Predicted effects of sequence changes in a nanobody against a bacterial Rieske (2Fe-2S) protein

The target is a bacterial Rieske (2Fe-2S) protein, and the binder is a nanobody whose residues are numbered sequentially along the chain shown.

Target sequence: MVNSQYQREFGTWIIRLQDGRFFAMESRCTHLGCTPSWMESQKKFKCPCHGSGYYITGLNFEGPAPRPMDRFKISIAEDGQLQVDKTIKYPGIPGRESNEVYPQSLLKA

Starting nanobody sequence: QVQLVESGGGSVQAGGSLRLSCVASGDISSIISMGWFRQAPGKEREGVAALLVGSGNTYYADSVKGRFTVSLDNAKNTVYLQMNSLKPEDTALYYCAANTILRVGSDPFSNFNYWGQGTQVTVSA

A model of the two together, with the target as the first chain:
Amino acid sequence: MVNSQYQREFGTWIIRLQDGRFFAMESRCTHLGCTPSWMESQKKFKCPCHGSGYYITGLNFEGPAPRPMDRFKISIAEDGQLQVDKTIKYPGIPGRESNEVYPQSLLKA
Amino acid sequence: QVQLVESGGGSVQAGGSLRLSCVASGDISSIISMGWFRQAPGKEREGVAALLVGSGNTYYADSVKGRFTVSLDNAKNTVYLQMNSLKPEDTALYYCAANTILRVGSDPFSNFNYWGQGTQVTVSA
Repeated sequence: MVNSQYQREFGTWIIRLQDGRFFAMESRCTHLGCTPSWMESQKKFKCPCHGSGYYITGLNFEGPAPRPMDRFKISIAEDGQLQVDKTIKYPGIPGRESNEVYPQSLLKA
Repeated sequence: QVQLVESGGGSVQAGGSLRLSCVASGDISSIISMGWFRQAPGKEREGVAALLVGSGNTYYADSVKGRFTVSLDNAKNTVYLQMNSLKPEDTALYYCAANTILRVGSDPFSNFNYWGQGTQVTVSA
């Protein structure tokens, strides 16, 4: 599930995987910085500028994007709410799933 | 990391005006909101004005509404606080602050985690 509530104001998607884990992803295409759209029926992000496509995990699979979209640190605050620290980034590594490279980017709730 | 440098503080008589400036540097793209806080001697630090960088929405403490205006110059990475109709009770050390933490359900003066050194504002009766 892709939560886009924070995309326009905060440049961030909050994503819940089917296994219940969460991660926060910068809503910024790694090609030239356009904002991709989540296409729910096709289960992909698609960048309108040059056609880059990304899986829900942020892994790029088509178009000119050179690497997966970046993630931010996500945690549970003391009051039980989700929080995202945008100063702590996990940059996407070409050809690699960020779930595997950055297990610390995933939050089990 | 975000660095914040305030300027523009000083002494004025009641009814006067001052404009504070705060230049942000470093990890600018991580900034969600910028704001101004103040602390008078013997009092707790309080939020004065805040601005969401994405929308430009602004928030003010009740005690300053209609007198103070916060604004942002994105080209200069500078937030301003225009203070009009100053009162002696506005005397305080004023801090610029930035928030880089997105937190569900928080109010506009929460989660500020980067702070300037402060600039003194003194308003004489």

Each effect on binding given here is a computed judgement, drawn from how a structure prediction model rates the interface; the structures are predicted as well, and nothing has been measured.

Trial 1 places arginine in place of Gly54, in the second binding loop (CDR2) of the nanobody. The parent sequence, meaning the best design so far, is here the starting design. Its Gly54 has no side chain to offer and meets the target through a backbone hydrogen bond to Glu9. Arginine in place of Gly54 is predicted to improve binding, and it is carried forward. The new side chain hydrogen-bonds to the backbone of target Gln7 and Arg8 and lies against Glu9, Phe10 and Gly11. Nearby, Ser55 loses its backbone hydrogen bond to Glu9, and Leu102 loses contact with Val84. The gain probably reflects a long, positively charged side chain reaching a surface that includes the acidic Glu9.

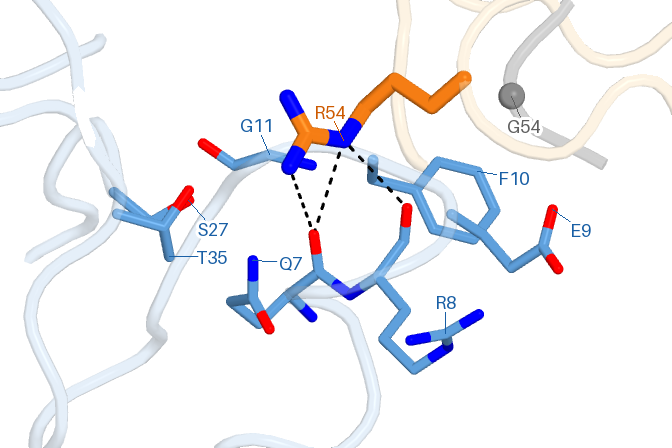
Close-up of arginine (orange) in place of Gly54 (gray), with target residues including Gln7, Arg8, Glu9 and Phe10 in blue. The close-ups each come from a single predicted structure, whose polar contacts are dashed; the text goes by what most predictions agree on, which may be fewer bonds.

Trial 2 makes two changes in the third binding loop (CDR3): glycine in place of Thr100 and isoleucine in place of Leu102. In the parent sequence, Thr100 pairs backbone to backbone with target Lys86 and touches Thr87. Leu102 pairs with Val84 in the same way, while its side chain meets Tyr6, Phe10 and Thr12. Within the binding region of the binder, this pair is predicted to disfavor binding to the target, and the parent sequence stands. Both backbone pairings survive. Gly100 loses the contact with Thr87, whereas Ile102 touches Val84 and Lys86 in addition to its earlier partners. Losing the threonine side chain may contribute, but the two changes are not separated.

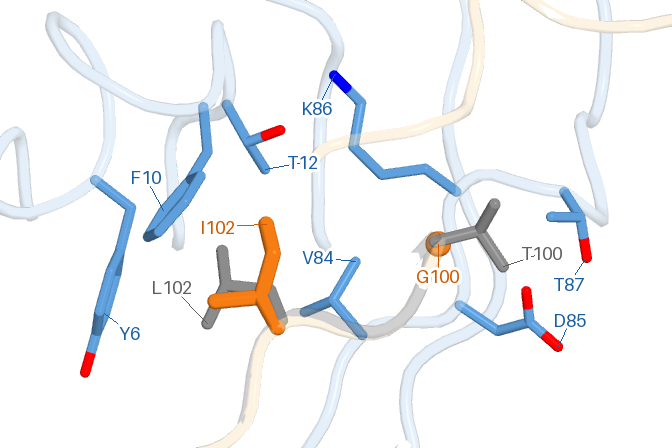
Close-up of glycine in place of Thr100 and isoleucine in place of Leu102, with target residues including Tyr6, Phe10, Lys86 and Thr87.

Trial 3 stays in CDR3, with aspartate in place of Asn99 and isoleucine in place of Val104. Asn99 has no steady contact with the target. Val104 touches Tyr6, Gln81 and Leu82, and pairs with Leu82 through the backbone. Annotation for aspartate in place of Asn99 with isoleucine in place of Val104: predicted strongly affinity-enhancing. Both changes enter the parent sequence. Ile104 keeps the backbone pairing and now reaches Ile14 along with Tyr6 and Leu82, while Asp99 still touches nothing steadily. Arg103 gives up its salt bridge with Asp79, so that bridge seems dispensable here. The larger aliphatic side chain at 104 plausibly fills a greasy patch better, though the share owed to Asp99 is unknown.

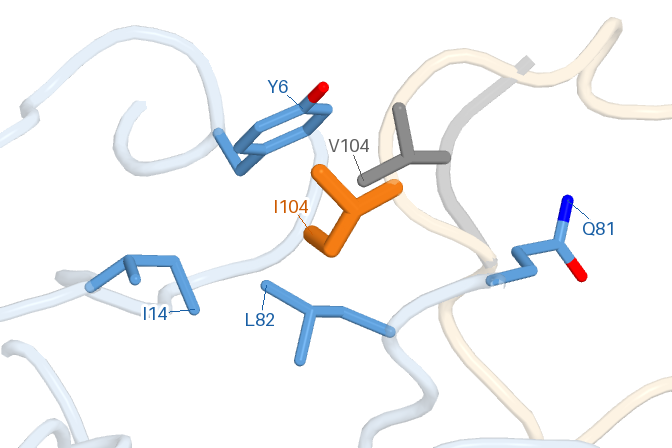
Close-up of isoleucine in place of Val104, with target residues Tyr6, Ile14, Gln81 and Leu82.

Trial 4 puts threonine in place of Val53 in CDR2 and isoleucine in place of Pro108 in CDR3. Both old residues sit at the margin of the interface: Val53 grazes target Glu9, and Pro108 grazes Phe10. Threonine in place of Val53 together with isoleucine in place of Pro108 is predicted to weaken binding greatly, and neither is kept. The two new residues have no steady contact. Elsewhere, Ser55 loses its backbone hydrogen bond to Glu9, Arg103 its contact with Gln81, and Ile104 its contact with Ile14. Such slight direct contacts do not account for so large a drop; an altered loop shape is possible, but the contacts cannot show it.

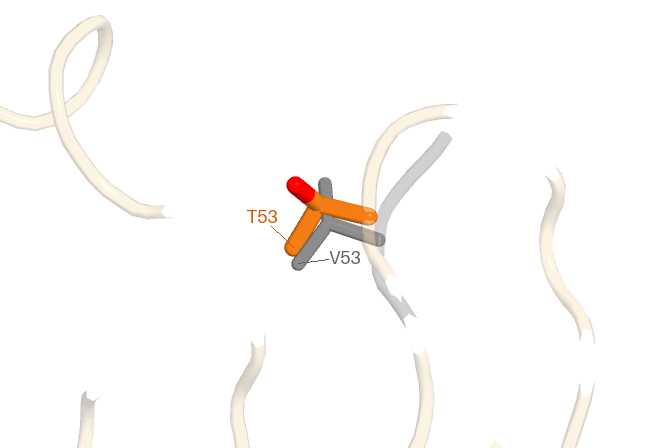
Close-up of threonine in place of Val53, where no target residue is close enough to be drawn.

Trial 5 combines proline in place of Leu52 in CDR2 with isoleucine in place of Leu102 and valine in place of Ile104 in CDR3. Leu52 lies against target Glu9. Leu102 covers Tyr6, Phe10, Thr12 and Val84, and Ile104 covers Tyr6, Ile14 and Leu82. Within the binding region of the binder, the three together are predicted to disfavor binding to the target strongly, so the parent sequence is unchanged. Pro52 makes no steady contact, and Val104 touches only Gln81 with its side chain, although both CDR3 backbone pairings persist. The smaller side chain at 104 and the lost contact at 52 are both plausible causes, not separated here.

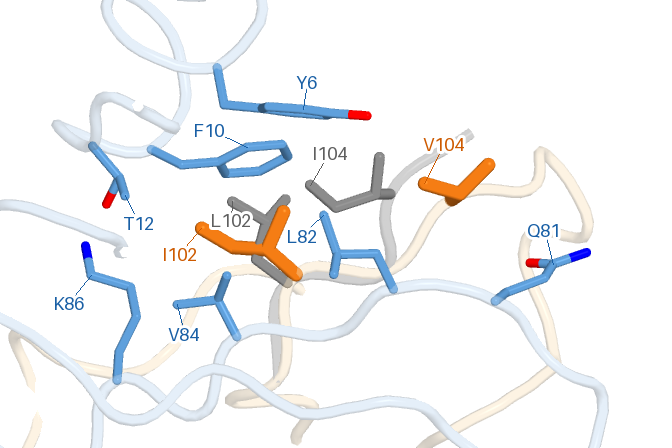
Close-up of isoleucine in place of Leu102 and valine in place of Ile104, with target residues including Tyr6, Phe10, Gln81 and Leu82.

Trial 6 changes three residues: glutamate in place of Ser30 in CDR1, leucine in place of Ile101 and valine in place of Leu102 in CDR3. The Ser30 side chain hydrogen-bonds to the backbone of target Lys86 and also touches Thr87. Ile101 rests on Gln83 and Asp85, and Leu102 fills its usual place by Tyr6, Phe10, Thr12 and Val84. Annotation for this triple change: predicted strongly affinity-reducing. It is dropped. The model no longer places the binder with confidence, so no new contacts can be read. Valine is shorter than leucine and may fill the space at 102 less well, but any of the three could be responsible.

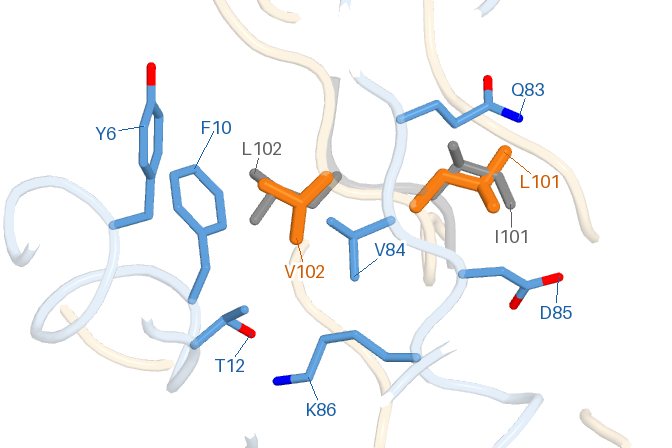
Close-up of leucine in place of Ile101 and valine in place of Leu102, with target residues including Tyr6, Phe10, Gln83 and Asp85.

Trial 7 tests tyrosine in place of Ile101 and lysine in place of Arg103, both in CDR3. Ile101 touches target Gln83 and Asp85, and Arg103 touches Gln81. Tyrosine in place of Ile101 with lysine in place of Arg103 is predicted to weaken binding severely, and the parent sequence remains. The predicted placement becomes unreliable, leaving no contacts to compare. Lysine keeps the positive charge of arginine, so a bulky aromatic ring at 101 is the more obvious suspect, but only a suspect.

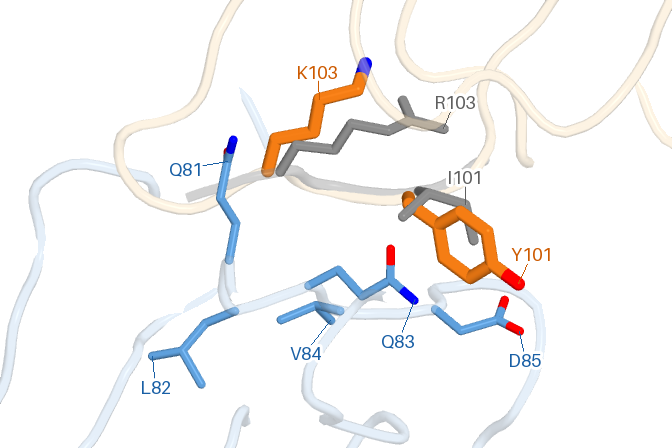
Close-up of tyrosine in place of Ile101 and lysine in place of Arg103, with target residues including Gln81, Gln83 and Asp85.

Trial 8 is a single change, asparagine in place of Leu52 in CDR2. The leucine lies against target Glu9. Within the binding region of the binder, asparagine in place of Leu52 is predicted to disfavor binding to the target by a wide margin, and leucine stays. Asn52 still touches Glu9 and even adds a side-chain hydrogen bond to its backbone. Meanwhile Ser30 loses its hydrogen bond to Lys86, Ser55 its backbone bond to Glu9, and Leu102 its contact with Thr12. The added hydrogen bond evidently does not compensate; a polar side chain may simply suit this position poorly.

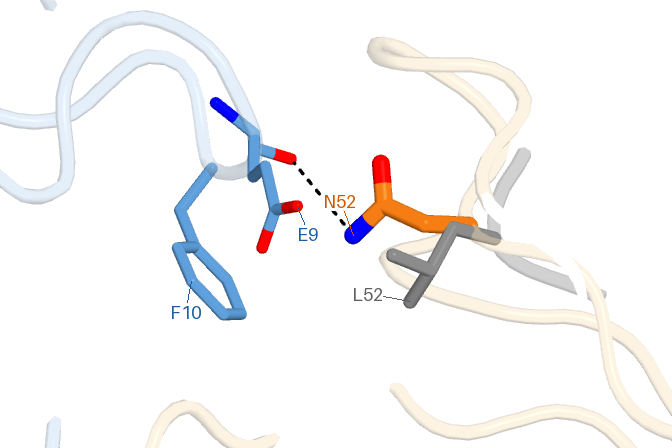
Close-up of asparagine in place of Leu52, with target residues Glu9 and Phe10.

Trial 9 returns glycine in place of Arg54 in CDR2 and adds glutamate in place of Ile101 in CDR3. The Arg54 side chain hydrogen-bonds to the backbone of target Arg8 and lies against Glu9 and Phe10; Ile101 meets Gln83 and Asp85. Annotation for glycine in place of Arg54 with glutamate in place of Ile101: predicted strongly affinity-reducing. Neither is kept, and the complex loses its dependable predicted arrangement. Glutamate would bring negative charge close to Asp85, a likely repulsion, while glycine removes the arginine contacts.

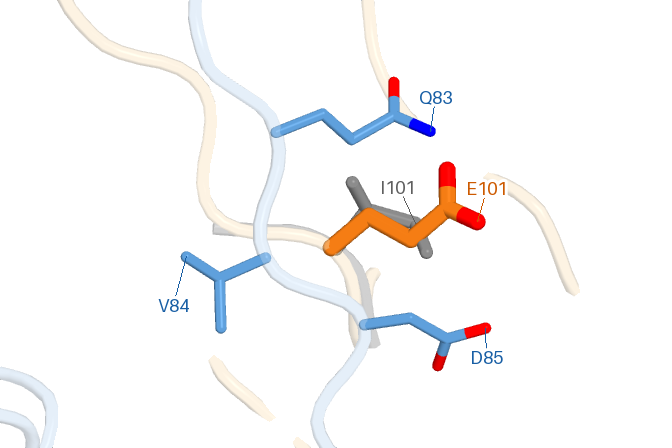
Close-up of glutamate in place of Ile101, with target residues Gln83, Val84 and Asp85.

Trial 10 pairs leucine in place of Ile32 in CDR1 with asparagine in place of Leu102 in CDR3. Ile32 touches target Phe10 and Lys86, and Leu102 sits among Tyr6, Phe10, Thr12 and Val84. Leucine in place of Ile32 with asparagine in place of Leu102 is predicted to weaken binding drastically, and the parent sequence is retained. The binder can no longer be positioned with any assurance. Putting a polar side chain among largely hydrophobic neighbors is the likelier fault, since leucine for isoleucine is a mild exchange.

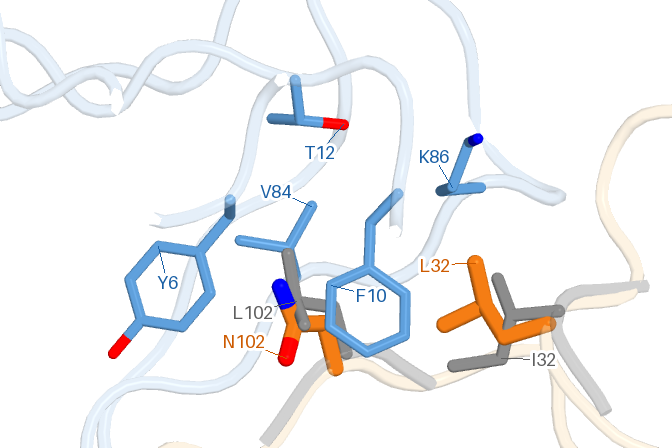
Close-up of leucine in place of Ile32 and asparagine in place of Leu102, with target residues including Tyr6, Phe10, Val84 and Lys86.

Trial 11 again sets glycine in place of Arg54, now with phenylalanine in place of Ile101 and threonine in place of Ile104. Arg54 contacts Arg8, Glu9 and Phe10 of the target, Ile101 contacts Gln83 and Asp85, and Ile104 contacts Tyr6, Ile14 and Leu82. Within the binding region of the binder, this trio is predicted to disfavor binding to the target very strongly, and it is set aside. The modelled complex is too uncertain to yield contacts. Threonine is smaller and more polar than isoleucine, a probable handicap beside Ile14 and Leu82, but its own effect is not isolated.

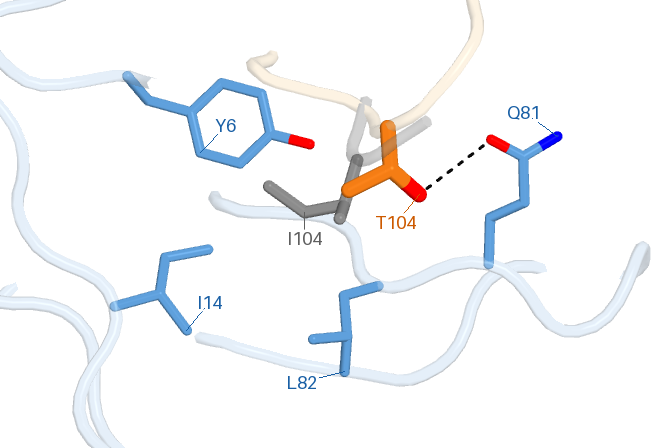
Close-up of threonine in place of Ile104, with target residues Tyr6, Ile14, Gln81 and Leu82.

Trial 12 introduces valine in place of Thr100 and phenylalanine in place of Leu102, both in CDR3. Thr100 pairs with the Lys86 backbone and touches Thr87; Leu102 pairs with Val84 and covers Tyr6, Phe10 and Thr12. Annotation for valine in place of Thr100 with phenylalanine in place of Leu102: predicted strongly affinity-reducing. The parent sequence holds, and the model offers no trustworthy placement for the changed binder. Phenylalanine is hydrophobic but larger than leucine, so crowding at 102 is a reasonable guess.

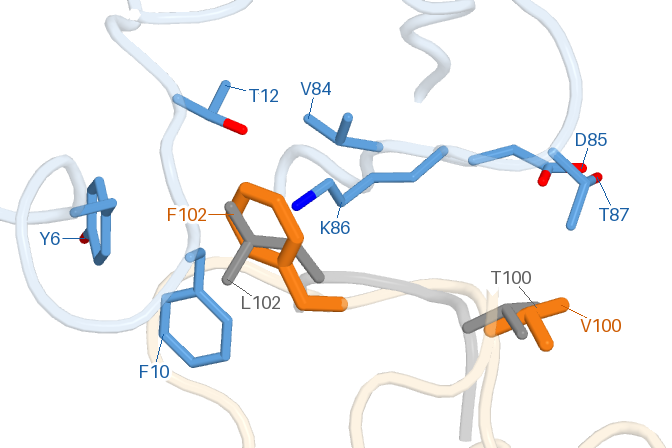
Close-up of valine in place of Thr100 and phenylalanine in place of Leu102, with target residues including Tyr6, Phe10, Val84 and Lys86.

Trial 13 brings together valine in place of Ile32, lysine in place of Arg54 and asparagine in place of Asp99. Ile32 touches target Phe10 and Lys86, Arg54 reaches Arg8, Glu9 and Phe10, and Asp99 has no steady contact. The three changes together are predicted to weaken binding markedly, and none is adopted. Val32 keeps both contacts, but Lys54 keeps only Glu9, losing Phe10 and the hydrogen bond to Arg8. Ser30 and Ser55 also lose hydrogen bonds to Lys86 and Glu9. Lysine retains the charge, so charge alone may not replace arginine, though the other changes cloud this reading.

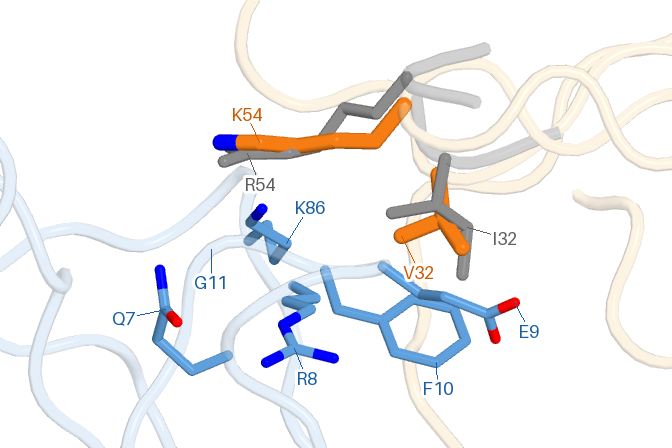
Close-up of valine in place of Ile32 and lysine in place of Arg54, with target residues including Arg8, Glu9, Phe10 and Lys86.

Trial 14 tries isoleucine in place of Leu102 and tyrosine in place of Ile104. Leu102 covers target Tyr6, Phe10, Thr12 and Val84; Ile104 covers Tyr6, Ile14 and Leu82, and pairs with the Leu82 backbone. Within the binding region of the binder, this pair is predicted to disfavor binding to the target, and the parent sequence continues. Ile102 keeps its partners and adds Lys86. Tyr104 touches Tyr6, Gln81 and Leu82 but loses Ile14 and the backbone pairing, and Gly105 loses its backbone bond to Tyr6. The bulk of tyrosine probably disturbs this stretch.

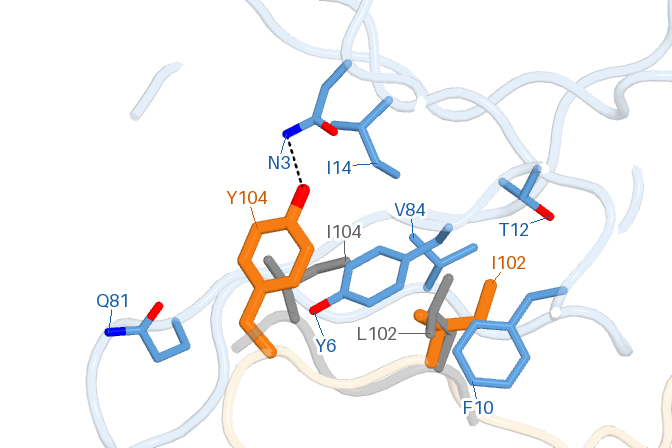
Close-up of isoleucine in place of Leu102 and tyrosine in place of Ile104, with target residues including Tyr6, Phe10, Ile14 and Gln81.

Trial 15 alters three CDR3 residues: asparagine in place of Thr100, isoleucine in place of Arg103 and leucine in place of Ile104. Thr100 meets target Lys86 and Thr87, Arg103 touches Gln81, and Ile104 meets Tyr6, Ile14 and Leu82. Annotation for this triple change: predicted strongly affinity-reducing. It is not carried forward, and the predicted placement cannot be relied on. Leucine matches isoleucine in size and greasiness but differs in shape, which may matter at 104; the contacts cannot assign the loss.

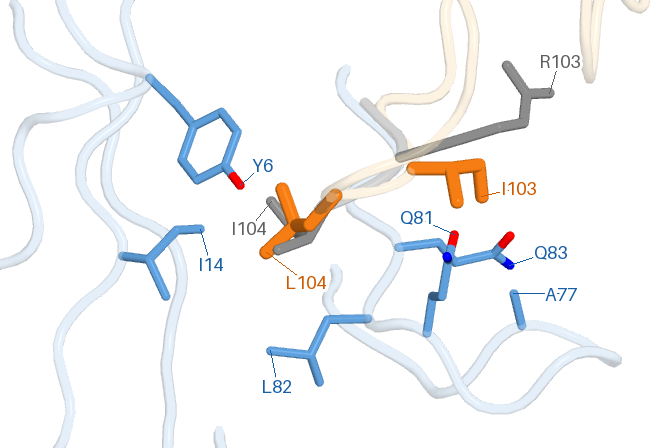
Close-up of isoleucine in place of Arg103 and leucine in place of Ile104, with target residues including Tyr6, Ile14, Gln81 and Leu82.

Trial 16 makes one change, asparagine in place of Leu102, the residue set among target Tyr6, Phe10, Thr12 and Val84. Asparagine in place of Leu102 is predicted to weaken binding drastically, and leucine remains. Once more the model finds no arrangement it can support. This change alone is enough to produce the kind of loss seen in trial 10, consistent with a polar side chain being unwelcome in a mostly hydrophobic setting.

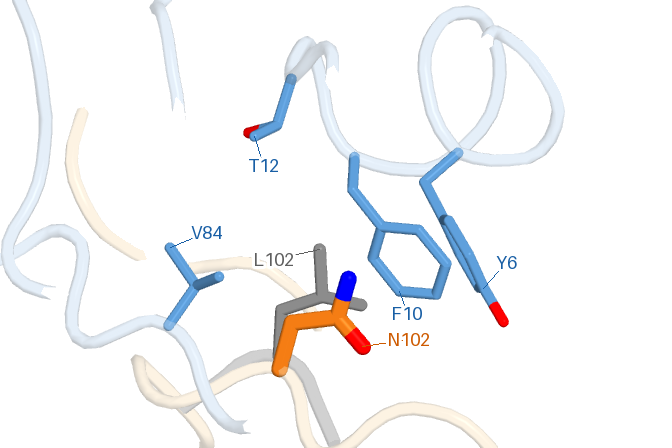
Close-up of asparagine in place of Leu102, with target residues Tyr6, Phe10, Thr12 and Val84.

Trial 17 moves to the margins, with threonine in place of Ile28 in CDR1, and alanine in place of Ser106 and glutamate in place of Asp107 in CDR3. Ile28 and Asp107 have no steady contact with the target, and Ser106 only brushes Gln81. Within the binding region of the binder, this trio is predicted to favor binding to the target, and all three changes join the parent sequence. Their own contacts stay as they were. Ile104 gains a backbone hydrogen bond to Gln81, while Arg54 loses contact with Phe10. These shifts do not clearly explain the gain, nor show which change matters.

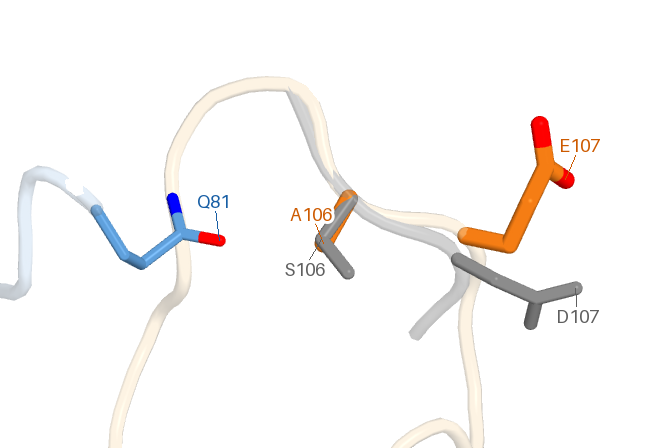
Close-up of alanine in place of Ser106 and glutamate in place of Asp107, with target residue Gln81.

Trial 18 sets aspartate in place of Ser29 in CDR1, threonine in place of Val53 in CDR2 and valine in place of Pro108 in CDR3. Of these, only Val53 comes near the target, grazing Glu9. Annotation for this triple change: predicted strongly affinity-reducing. The parent sequence is kept. None of the new residues makes a steady contact. Arg54 regains Phe10, but Leu102 loses Val84, Arg103 loses Gln81 and Ile104 loses Ile14. The core CDR3 contacts thus loosen, for reasons the contacts do not reveal.

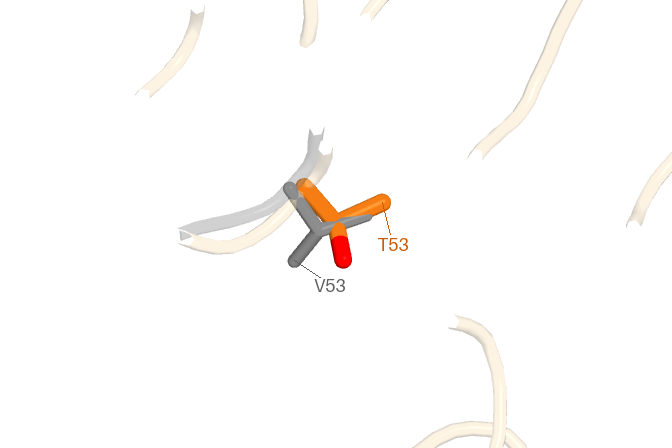
Close-up of threonine in place of Val53, where no target residue is close enough to be drawn.

The best design overall is the one reached in trial 17. It carries arginine at 54, aspartate at 99, isoleucine at 104, threonine at 28, alanine at 106 and glutamate at 107, and is predicted to bind far better than the starting design.

Final nanobody sequence: QVQLVESGGGSVQAGGSLRLSCVASGDTSSIISMGWFRQAPGKEREGVAALLVRSGNTYYADSVKGRFTVSLDNAKNTVYLQMNSLKPEDTALYYCAADTILRIGAEPFSNFNYWGQGTQVTVSA

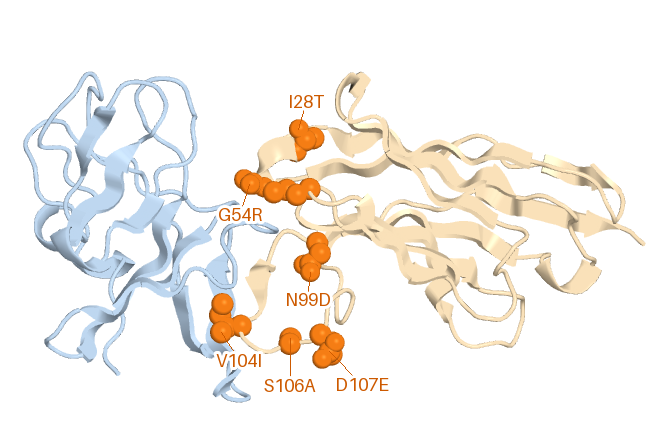
The whole final complex, with the target in pale blue, the binder in pale orange and the side chains that differ from the start as orange spheres.

For this target, the predictions favor a CDR3 that pairs by backbone with target Leu82, Val84 and Lys86 while presenting aliphatic side chains. Position 102 is the clearest case: leucine is favored, asparagine alone is heavily penalized, and isoleucine, valine and phenylalanine fare worse only in combinations. Position 104 appears to want isoleucine, near Tyr6, Ile14 and Leu82; valine, threonine, leucine and tyrosine all appear in losing sets. Isoleucine at 101 is best left alone, since leucine, tyrosine, glutamate and phenylalanine each accompany a large predicted loss, though never by themselves.

In CDR2, the predictions favor arginine over glycine at 54, near Glu9, and leucine at 52, where asparagine alone is costly despite its extra hydrogen bond. Lysine at 54 is doubtful, having been tried only in company. Ser30, Ile32 and Thr100 support the contact with Lys86, and their replacements also fail only in combinations. Val53 and Pro108 deserve caution: they hardly touch the target, yet both sets that change them are predicted to lose heavily. Finally, the gain from the changes at 28, 106 and 107 suggests that residues with little or no direct contact can still matter, so the edge of the interface merits testing alongside its center.